# Reading the interface of a minibinder for a MarR regulator

A phenylalanine juts from one helix of the target, a large aromatic ring among small alanines and charged side chains. The target is a MarR family winged helix-turn-helix transcriptional regulator from Rhizobium, and its designed partner is an 88-residue helical minibinder. All structures and binding effects here are computed estimates, not measurements.

Target sequence: MAKKNKDKKKDAKRGKLSASPADIAFEVAQVARQFRTLTSRTLSDVGLYGGQEGVMTALGEEDGLTAGAIASRLGVKPPTITRTITRMEAQGLLTRKGGDDGRQTTVWLTDDGRAKLANVETSSHTVMDAAFRDLDEKQMRKLLELLQQVSDNLETALSAEG

Starting binder: SIADRLEALEARAREAFRRMKDPELRERYVLFAFQLADERVYNLLELVYAADDDDDDDDDDDGVDADDREEARDALNALERDLRALEQ

Modelled complex:
């Protein structure tokens, strides 16, 4: 009977490898946060803050957005995004157009801002390489399929509640 | 620094979750992990975090004012209170 305790240690080690829904959900939240943190750190080498990266990416996809549209895309409150835009304008990365003639003010990348956008794209590539290092194509495809299944289940649940 | 405090909160939450066996408490730790991953809170903390690293004596601020720093500190304190409540 004392020898069964050593088998119990092996079972405890295997228990550490088991994956409950809570384990997986916790890791999803952790990974999302870690992507943002690593992106911010890789951008610091080119003189950009994490919040500025989001603004540049949004304008890179669609120039001439209002501050409200940028805030909506980034999930931040409008006063916060207005302060970020003001800081970036002072840095020469973007400029505002319109506003005083009854039109909404729009925000546009400058030439310097567009040059910095390439550094944003390089930083994104660096983050992706680090995050998925040592995963092969089969593992990547399986991970994507499983995450899409979870996403589909959540979408169904959200539709049922709303 | 504010960044160090955030990283410490993340490490505490991960270790506590790893050891936690009560299924109900494990779900509450999952909710806390999603609070840490909230993009709106994270973007605010990142702005203050970058400003702290870019310390500047000039009248030109780095785009982060005292109200921004206070808001970030309040958000961090709220996250710490939430984690302490889970640890009880």
């Amino acid at each position: 009977m004392a020898k069964k305790n050593k088998d119990k240690k092996k079972d405890a080690k295997r228990g550490k490898l088991s994956a409950s829904p809570a384990d997986i959900a916790f890791e999803v939240a952790q990974v999302a946060r870690q992507f943002r943190t690593l992106t911010s750190r890789t951008l610091s080498d080119v003189g950009l803050y994490g919040g500025q990266e989001g603004v540049m990416t949004a304008l890179g996809e669609e120039d001439g957005l209002t501050a409200g549209a940028i805030a909506s895309r980034l999930g931040v409150k409008p006063p916060t995004i207005t302060r970020t835009i003001t800081r970036m304008e002072a840095q020469g990365l973007l400029t505002r157009k319109g506003g005083d003639d009854g039109r909404q003010t729009t925000v546009w990348l400058t030439d310097d801002g567009r040059a910095k956008l390439a550094n944003v794209e390089t930083s994104s590539h660096t983050v992706m390489d680090a995050a998925f290092r040592d995963l092969d194509e089969k593992q990547m495809r399986k991970l994507l399929e499983l995450l899409q299944q979870v996403s589909d289940n959540l979408e169904t649940a959200l539709s049922a509640e709303g | 620094s504010i960044a160090d405090r955030l990283e410490a909160l993340e490490a505490r939450a991960r270790e506590a979750f790893r050891r936690m066996k009560d299924p109900e408490l494990r779900e509450r730790y999952v909710l806390f992990a999603f609070q840490l991953a909230d993009e709106r809170v994270y973007n605010l903390l990142e702005l203050v975090y970058a400003a702290d690293d870019d310390d500047d004596d000039d009248d030109d601020d780095d785009g982060v004012d005292a109200d921004d720093r206070e808001e970030a500190r309040d958000a961090l304190n709220a996250l710490e209170r939430d984690l302490r409540a889970l640890e009880q």

Mutations are always in the binder. Each mutant is compared with the parent sequence, the best design up to that point.

## Glu7 to Gln and Ala37 to His

Does this pair improve binding, or is it a liability? It is a predicted liability. In the parent, Glu7 in helix 1 forms a salt bridge with target Arg41, while Ala37 in helix 2 rests against target Ala29. The mutant cannot be placed reliably on the target. Lost charge or added bulk could be responsible, and neither mutation is kept.

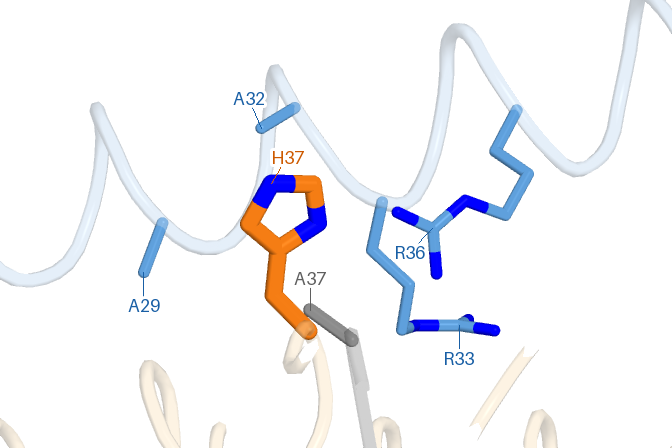
Ala37 to His beside target Ala29, Ala32, Arg33 and Arg36, with the old side chain gray, the new one orange and target residues blue. Here and below, any dashes link polar atoms that lie close in one sampled model; a bond that most other predictions lack is treated as absent in the text.

## Arg26 to Lys

What does Arg26 to Lys do to binding? Nothing notable; predicted binding holds steady. Both side chains reach from helix 2 to form a salt bridge with target Asp23, so either positive group appears to serve. The parent keeps its arginine.

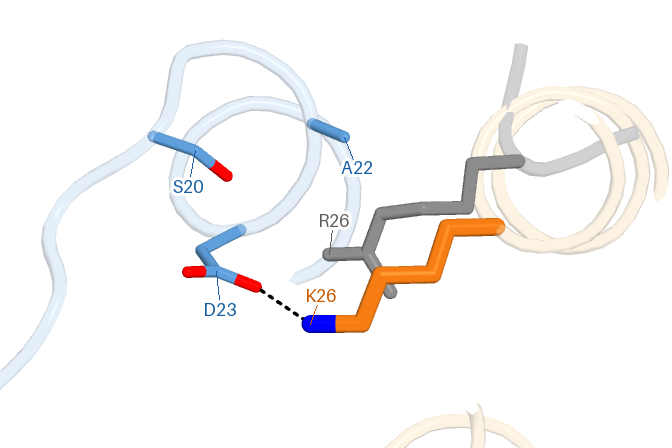
Arg26 to Lys near target Ser20, Ala22 and Asp23.

## Phe17 to Ile and Leu36 to Glu

Does this double mutant represent an improvement in binding? No, a large predicted regression. Phe17 in helix 1 normally covers target Ala22, Asp23 and Phe26, whereas Leu36 in helix 2 only grazes target Arg33. No dependable complex emerges for the mutant. Losing the ring is a plausible cause, but the glutamate may contribute, and both mutations are dropped.

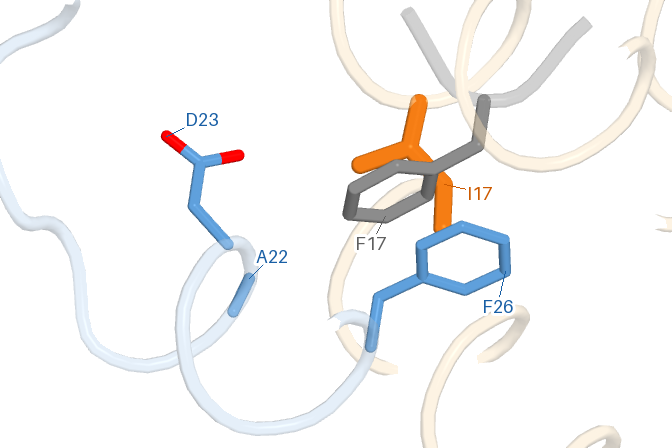
Phe17 to Ile near target Ala22, Asp23 and Phe26.

## Phe17 to Gln

Is Phe17 to Gln likely to make the binder stickier? No, likely less sticky, according to the prediction. This mutation alone leaves the binding arrangement uncertain. Neither glutamine nor isoleucine offers a broad, flat face, which suggests that the patch around target Phe26 favors an aromatic partner. Phe17 stays.

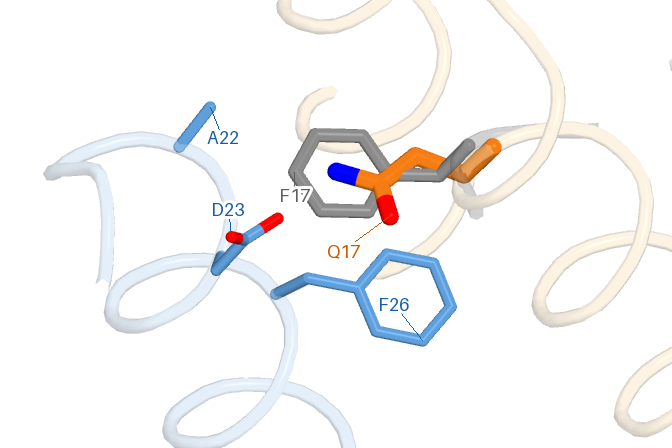
Phe17 to Gln near target Ala22, Asp23 and Phe26.

## Glu71 to Tyr

How does Glu71 to Tyr affect recognition of the target? Modelled recognition looks essentially the same. Glu71 in helix 4 just brushes target Arg83, and tyrosine finds no lasting partner. Binder Asp68 loses its salt bridge to that arginine, while binder Tyr42 gains contact with target Arg33. The parent is unchanged.

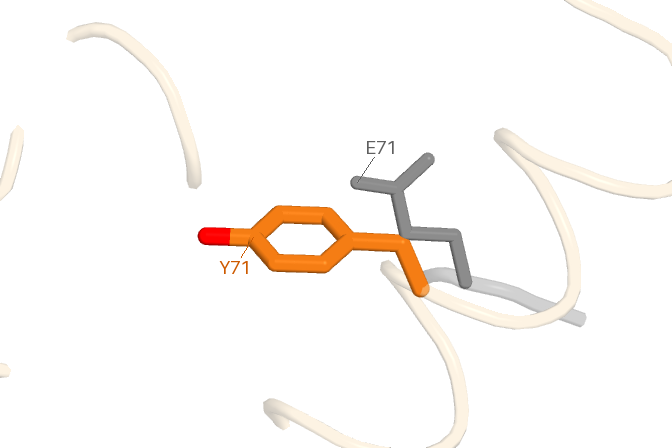
Glu71 to Tyr, with the old binder laid onto the new pose and no target residue close enough to draw.

## Leu47 to Ile

Is Leu47 to Ile favorable or unfavorable for binding? Neither; it is predicted to be neutral. Leucine in helix 3 makes only glancing contact with target Arg87, and isoleucine makes no consistent contact. There seems little to lose, and leucine remains.

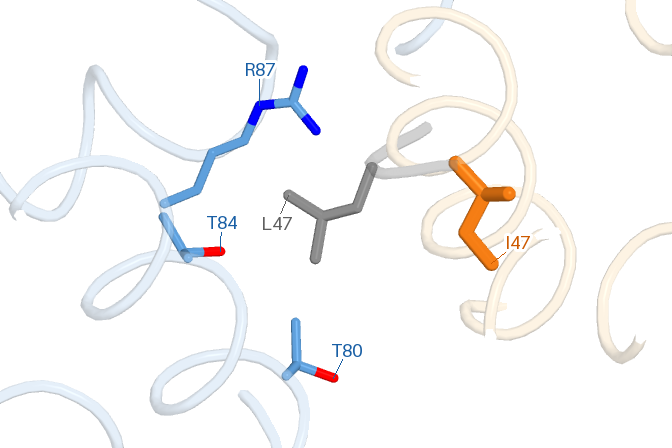
Leu47 to Ile near target Thr80, Thr84 and Arg87.

## Arg40 to Glu

Does Arg40 to Glu improve binding, or is it a liability? It improves predicted binding. Arg40 in helix 3 has no regular partner, but glutamate lies against target Lys77. Reversing the charge probably suits this positive neighborhood, although no salt bridge appears. Binder Glu10 also gains a hydrogen bond to target Gln30, and the Leu47 backbone gains one to target Arg87. This mutant becomes the parent.

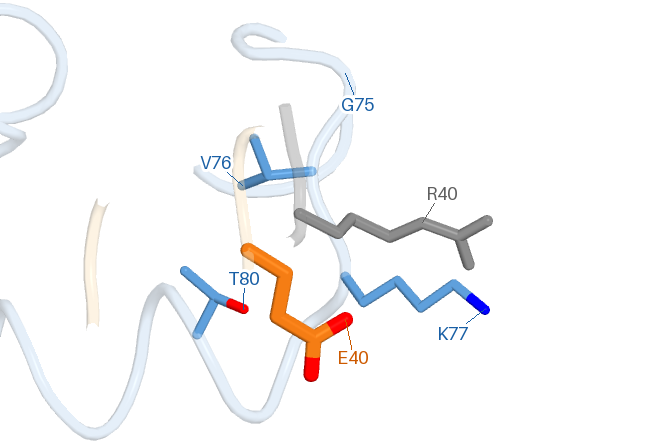
Arg40 to Glu near target Gly75, Val76, Lys77 and Thr80.

## Asn43 to Met

What does Asn43 to Met do to binding? It strengthens binding in the prediction. Asparagine in helix 3 only skims target Gly50, Gly51 and Thr80. Methionine settles against target Gly51, Val76, Thr80 and Thr84, so its longer, flexible, nonpolar chain seems to fill space that asparagine leaves open. Binder Glu40 also gains a hydrogen bond to target Thr80. Met43 joins Glu40 in the parent.

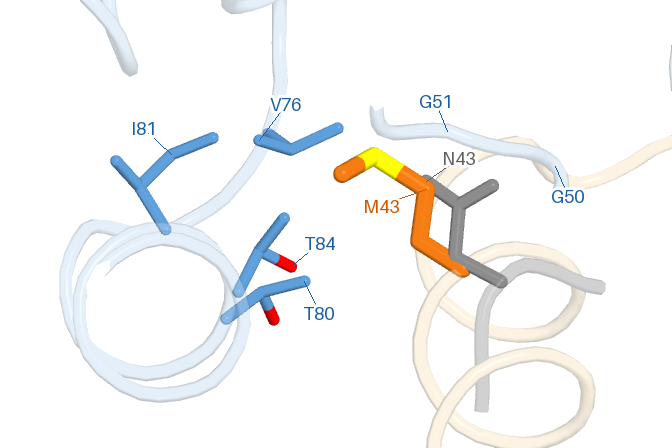
Asn43 to Met among target Gly50, Gly51, Val76, Thr80, Ile81 and Thr84.

## Arg26 to Tyr

Does the Arg26 to Tyr mutant represent an improvement? No, a predicted regression. Tyrosine touches target Ala22 and hydrogen-bonds to target Asp23, but the salt bridge is gone. Binder Arg14 also loses its hold on target Phe26, Glu27 and Gln30. Since lysine is tolerated here, positive charge is probably what matters. Arg26 stays.

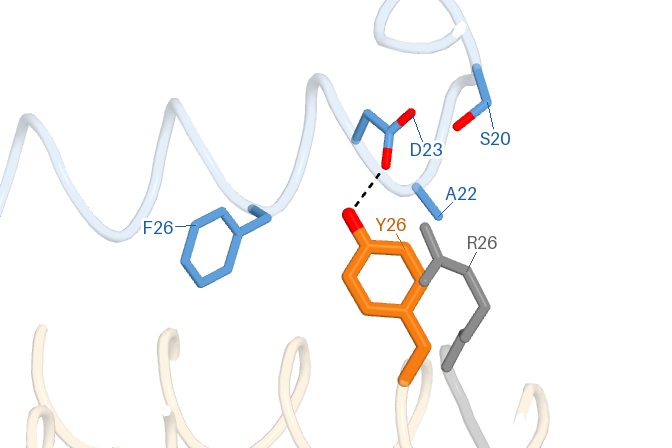
Arg26 to Tyr near target Ser20, Ala22, Asp23 and Phe26.

## Asp62 to Ile

Is Asp62 to Ile likely to make the binder stickier? No, predicted binding is about the same. This loop aspartate sits at the fringe of target Thr86 and Arg87, and isoleucine merely grazes the latter. A nonpolar group apparently finds nothing to fill, and it is not adopted.

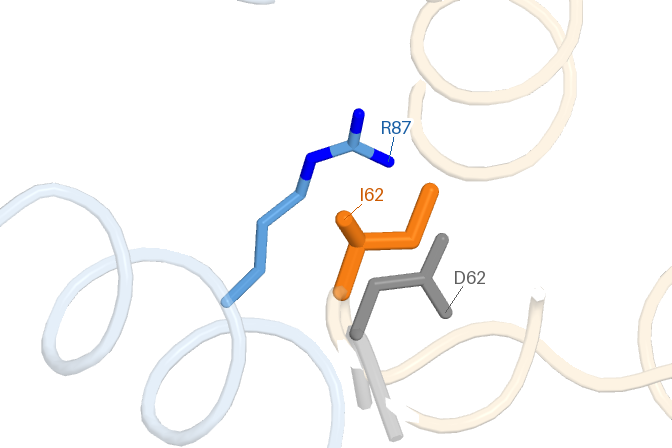
Asp62 to Ile beside target Arg87.

## Glu39 to Lys

What is the effect of Glu39 to Lys on recognition? It looks essentially the same in the model. Both residues lie against target Arg36 and Val76 from the start of helix 3. Lysine gives up a salt bridge to that arginine and hydrogen-bonds to the backbone of target Leu74. The bridge therefore seems replaceable, though the parent keeps Glu39.

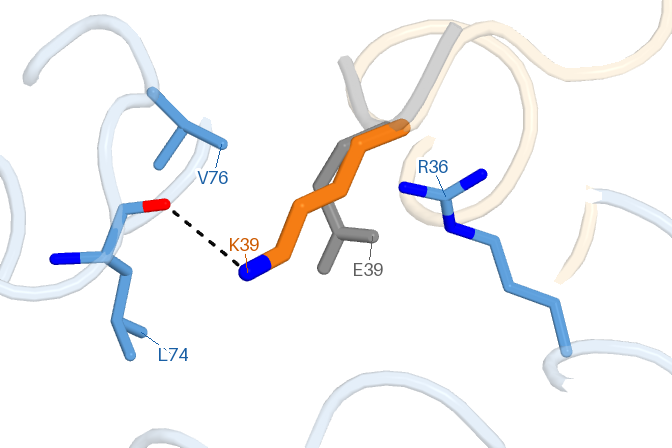
Glu39 to Lys near target Arg36, Leu74 and Val76.

## Val30 to Ile and Glu39 to Asn

Is this combination favorable or unfavorable? Unfavorable, by prediction. Isoleucine in helix 2 keeps valine's contacts with target Ala22, Ala25 and Phe26, but binder Phe34 loses touch with target Ala25. Asn39 trades the salt bridge for hydrogen bonds to target Arg36 and the target Leu74 backbone. Crowding at position 30 is possible, but the two effects cannot be separated. Neither mutation is kept.

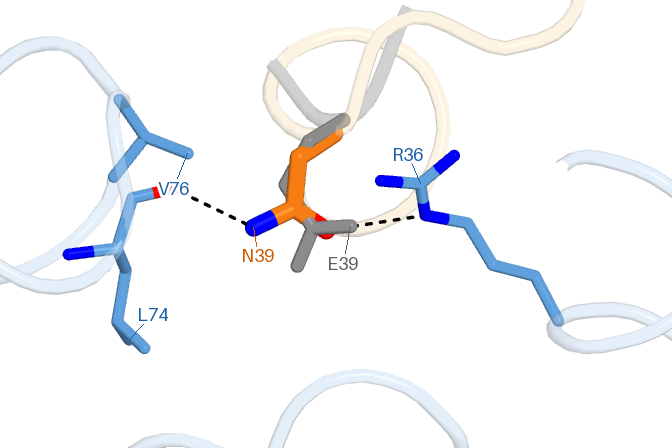
Glu39 to Asn near target Arg36, Leu74 and Val76.

## Phe34 to Val

Does Phe34 to Val improve binding, or is it a liability? It is computed to be a liability. The ring in helix 2 spans target Ala25 and Ala29, while valine scarcely reaches the latter. Such short target side chains probably need a large partner to close the gap. Phe34 stays.

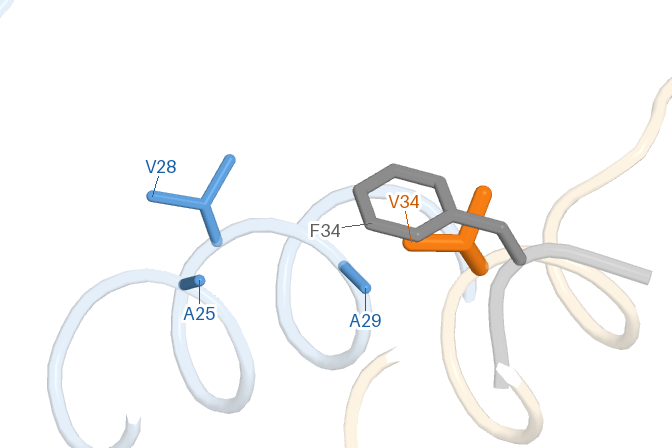
Phe34 to Val facing target Ala25, Val28 and Ala29.

## Glu46 to Trp

What does Glu46 to Trp do to binding? It weakens predicted binding. Glutamate in helix 3 hydrogen-bonds to target Ser40 and the backbone of target Gly50. Tryptophan leans against target Thr37 and Ser40 but makes neither bond. Binder Tyr42 changes its hydrogen-bond partners, and binder Arg14 loses its salt bridge to target Glu27. Bulk seems a poor substitute for well-placed acceptors, so Glu46 remains.

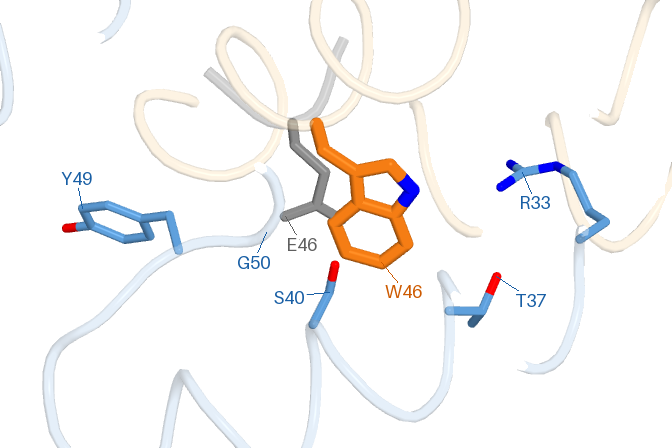
Glu46 to Trp near target Arg33, Thr37, Ser40, Tyr49 and Gly50.

## Glu39 to Pro and Asp68 to Ala

Does this double mutant represent an improvement? Yes, a predicted improvement. Pro39 still touches target Arg36, though it leaves target Val76, and Ala68 in helix 4 still touches target Arg83. Both give up their salt bridges, while binder Tyr42 gains hydrogen bonds to target Glu53 and the target Gly51 backbone. Proline can suit the start of a helix and alanine its body, which may help position the binder, but neither can be credited alone. Both enter the parent.

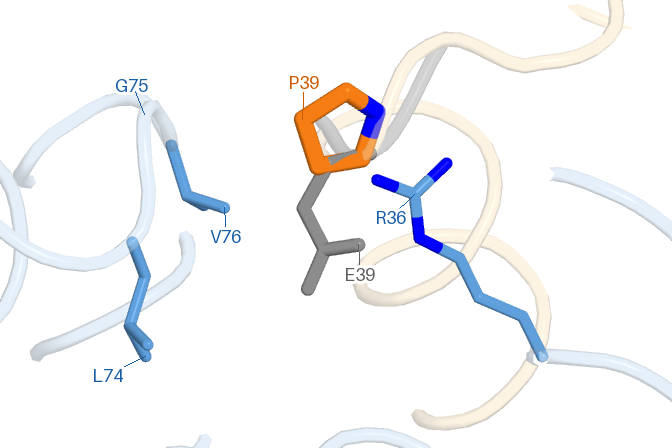
Glu39 to Pro near target Arg36, Leu74, Gly75 and Val76.

## Val30 to Tyr

Is Val30 to Tyr likely to make the binder stickier? No, it is expected to be less sticky. Valine nestles among target Ala22, Ala25 and Phe26, whereas tyrosine retains only Ala25. Binder Tyr42 loses target Gly51 and Glu53, and new salt bridges elsewhere apparently fail to compensate. As the isoleucine mutant also hints, room here may be limited. Val30 stays.

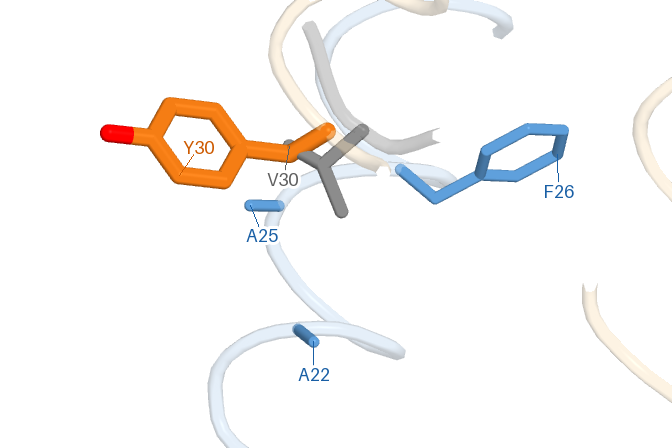
Val30 to Tyr near target Ala22, Ala25 and Phe26.

## Asp67 to Glu

How does Asp67 to Glu affect recognition? Predicted recognition is little changed. The longer side chain in helix 4 turns a faint contact with target Arg83 into a salt bridge, while binder Asp62 loses contact with target Ala90. An exposed bridge may add little because water competes for both charges. The mutation is not kept.

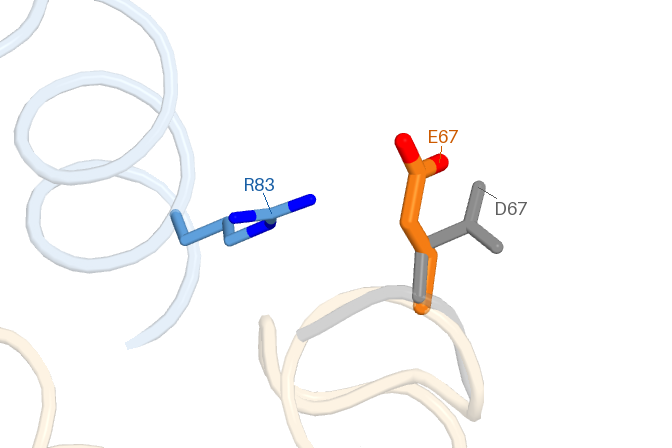
Asp67 to Glu beside target Arg83.

## What this target wants from a binder

The best design carries Glu39 to Pro, Arg40 to Glu, Asn43 to Met and Asp68 to Ala. It is predicted to bind far better than the starting binder, with a confidently modelled interface.

Final binder: SIADRLEALEARAREAFRRMKDPELRERYVLFAFQLADPEVYMLLELVYAADDDDDDDDDDDGVDADAREEARDALNALERDLRALEQ

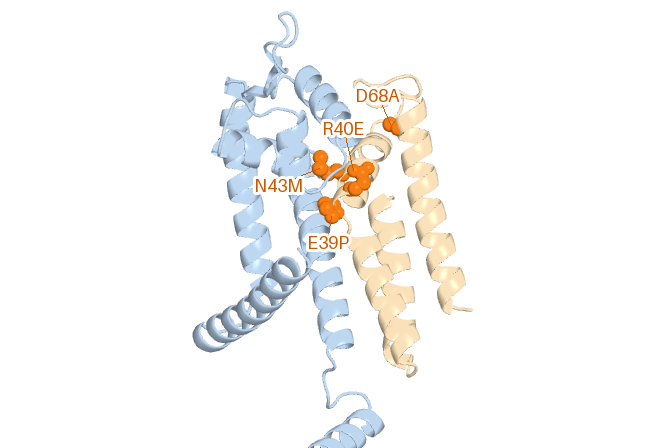
The whole final complex, with the target pale blue, the binder pale orange and side chains that differ from the start as orange spheres.

Around target Phe26 and its neighboring alanines, the predictions favor aromatic rings at binder positions 17 and 34 and a compact valine at 30. A positive residue at binder position 26 complements target Asp23.

Along binder helix 3, they favor an acid at 40 near target Lys77, a flexible nonpolar chain at 43 reaching target Val76 and Thr84, and a hydrogen-bond acceptor at 46 for target Ser40 and Gly50. Binder Tyr42, never mutated, adds further hydrogen bonds. Pro39 and Ala68 are supported only as a pair.

The predictions argue against removing either phenylalanine, losing the positive charge at 26, or putting large rings at 30 or 46. The substitutions tried at binder positions 47, 62, 67 and 71 make little difference, so an extra salt bridge or nonpolar group at the rim is no promise of tighter predicted binding.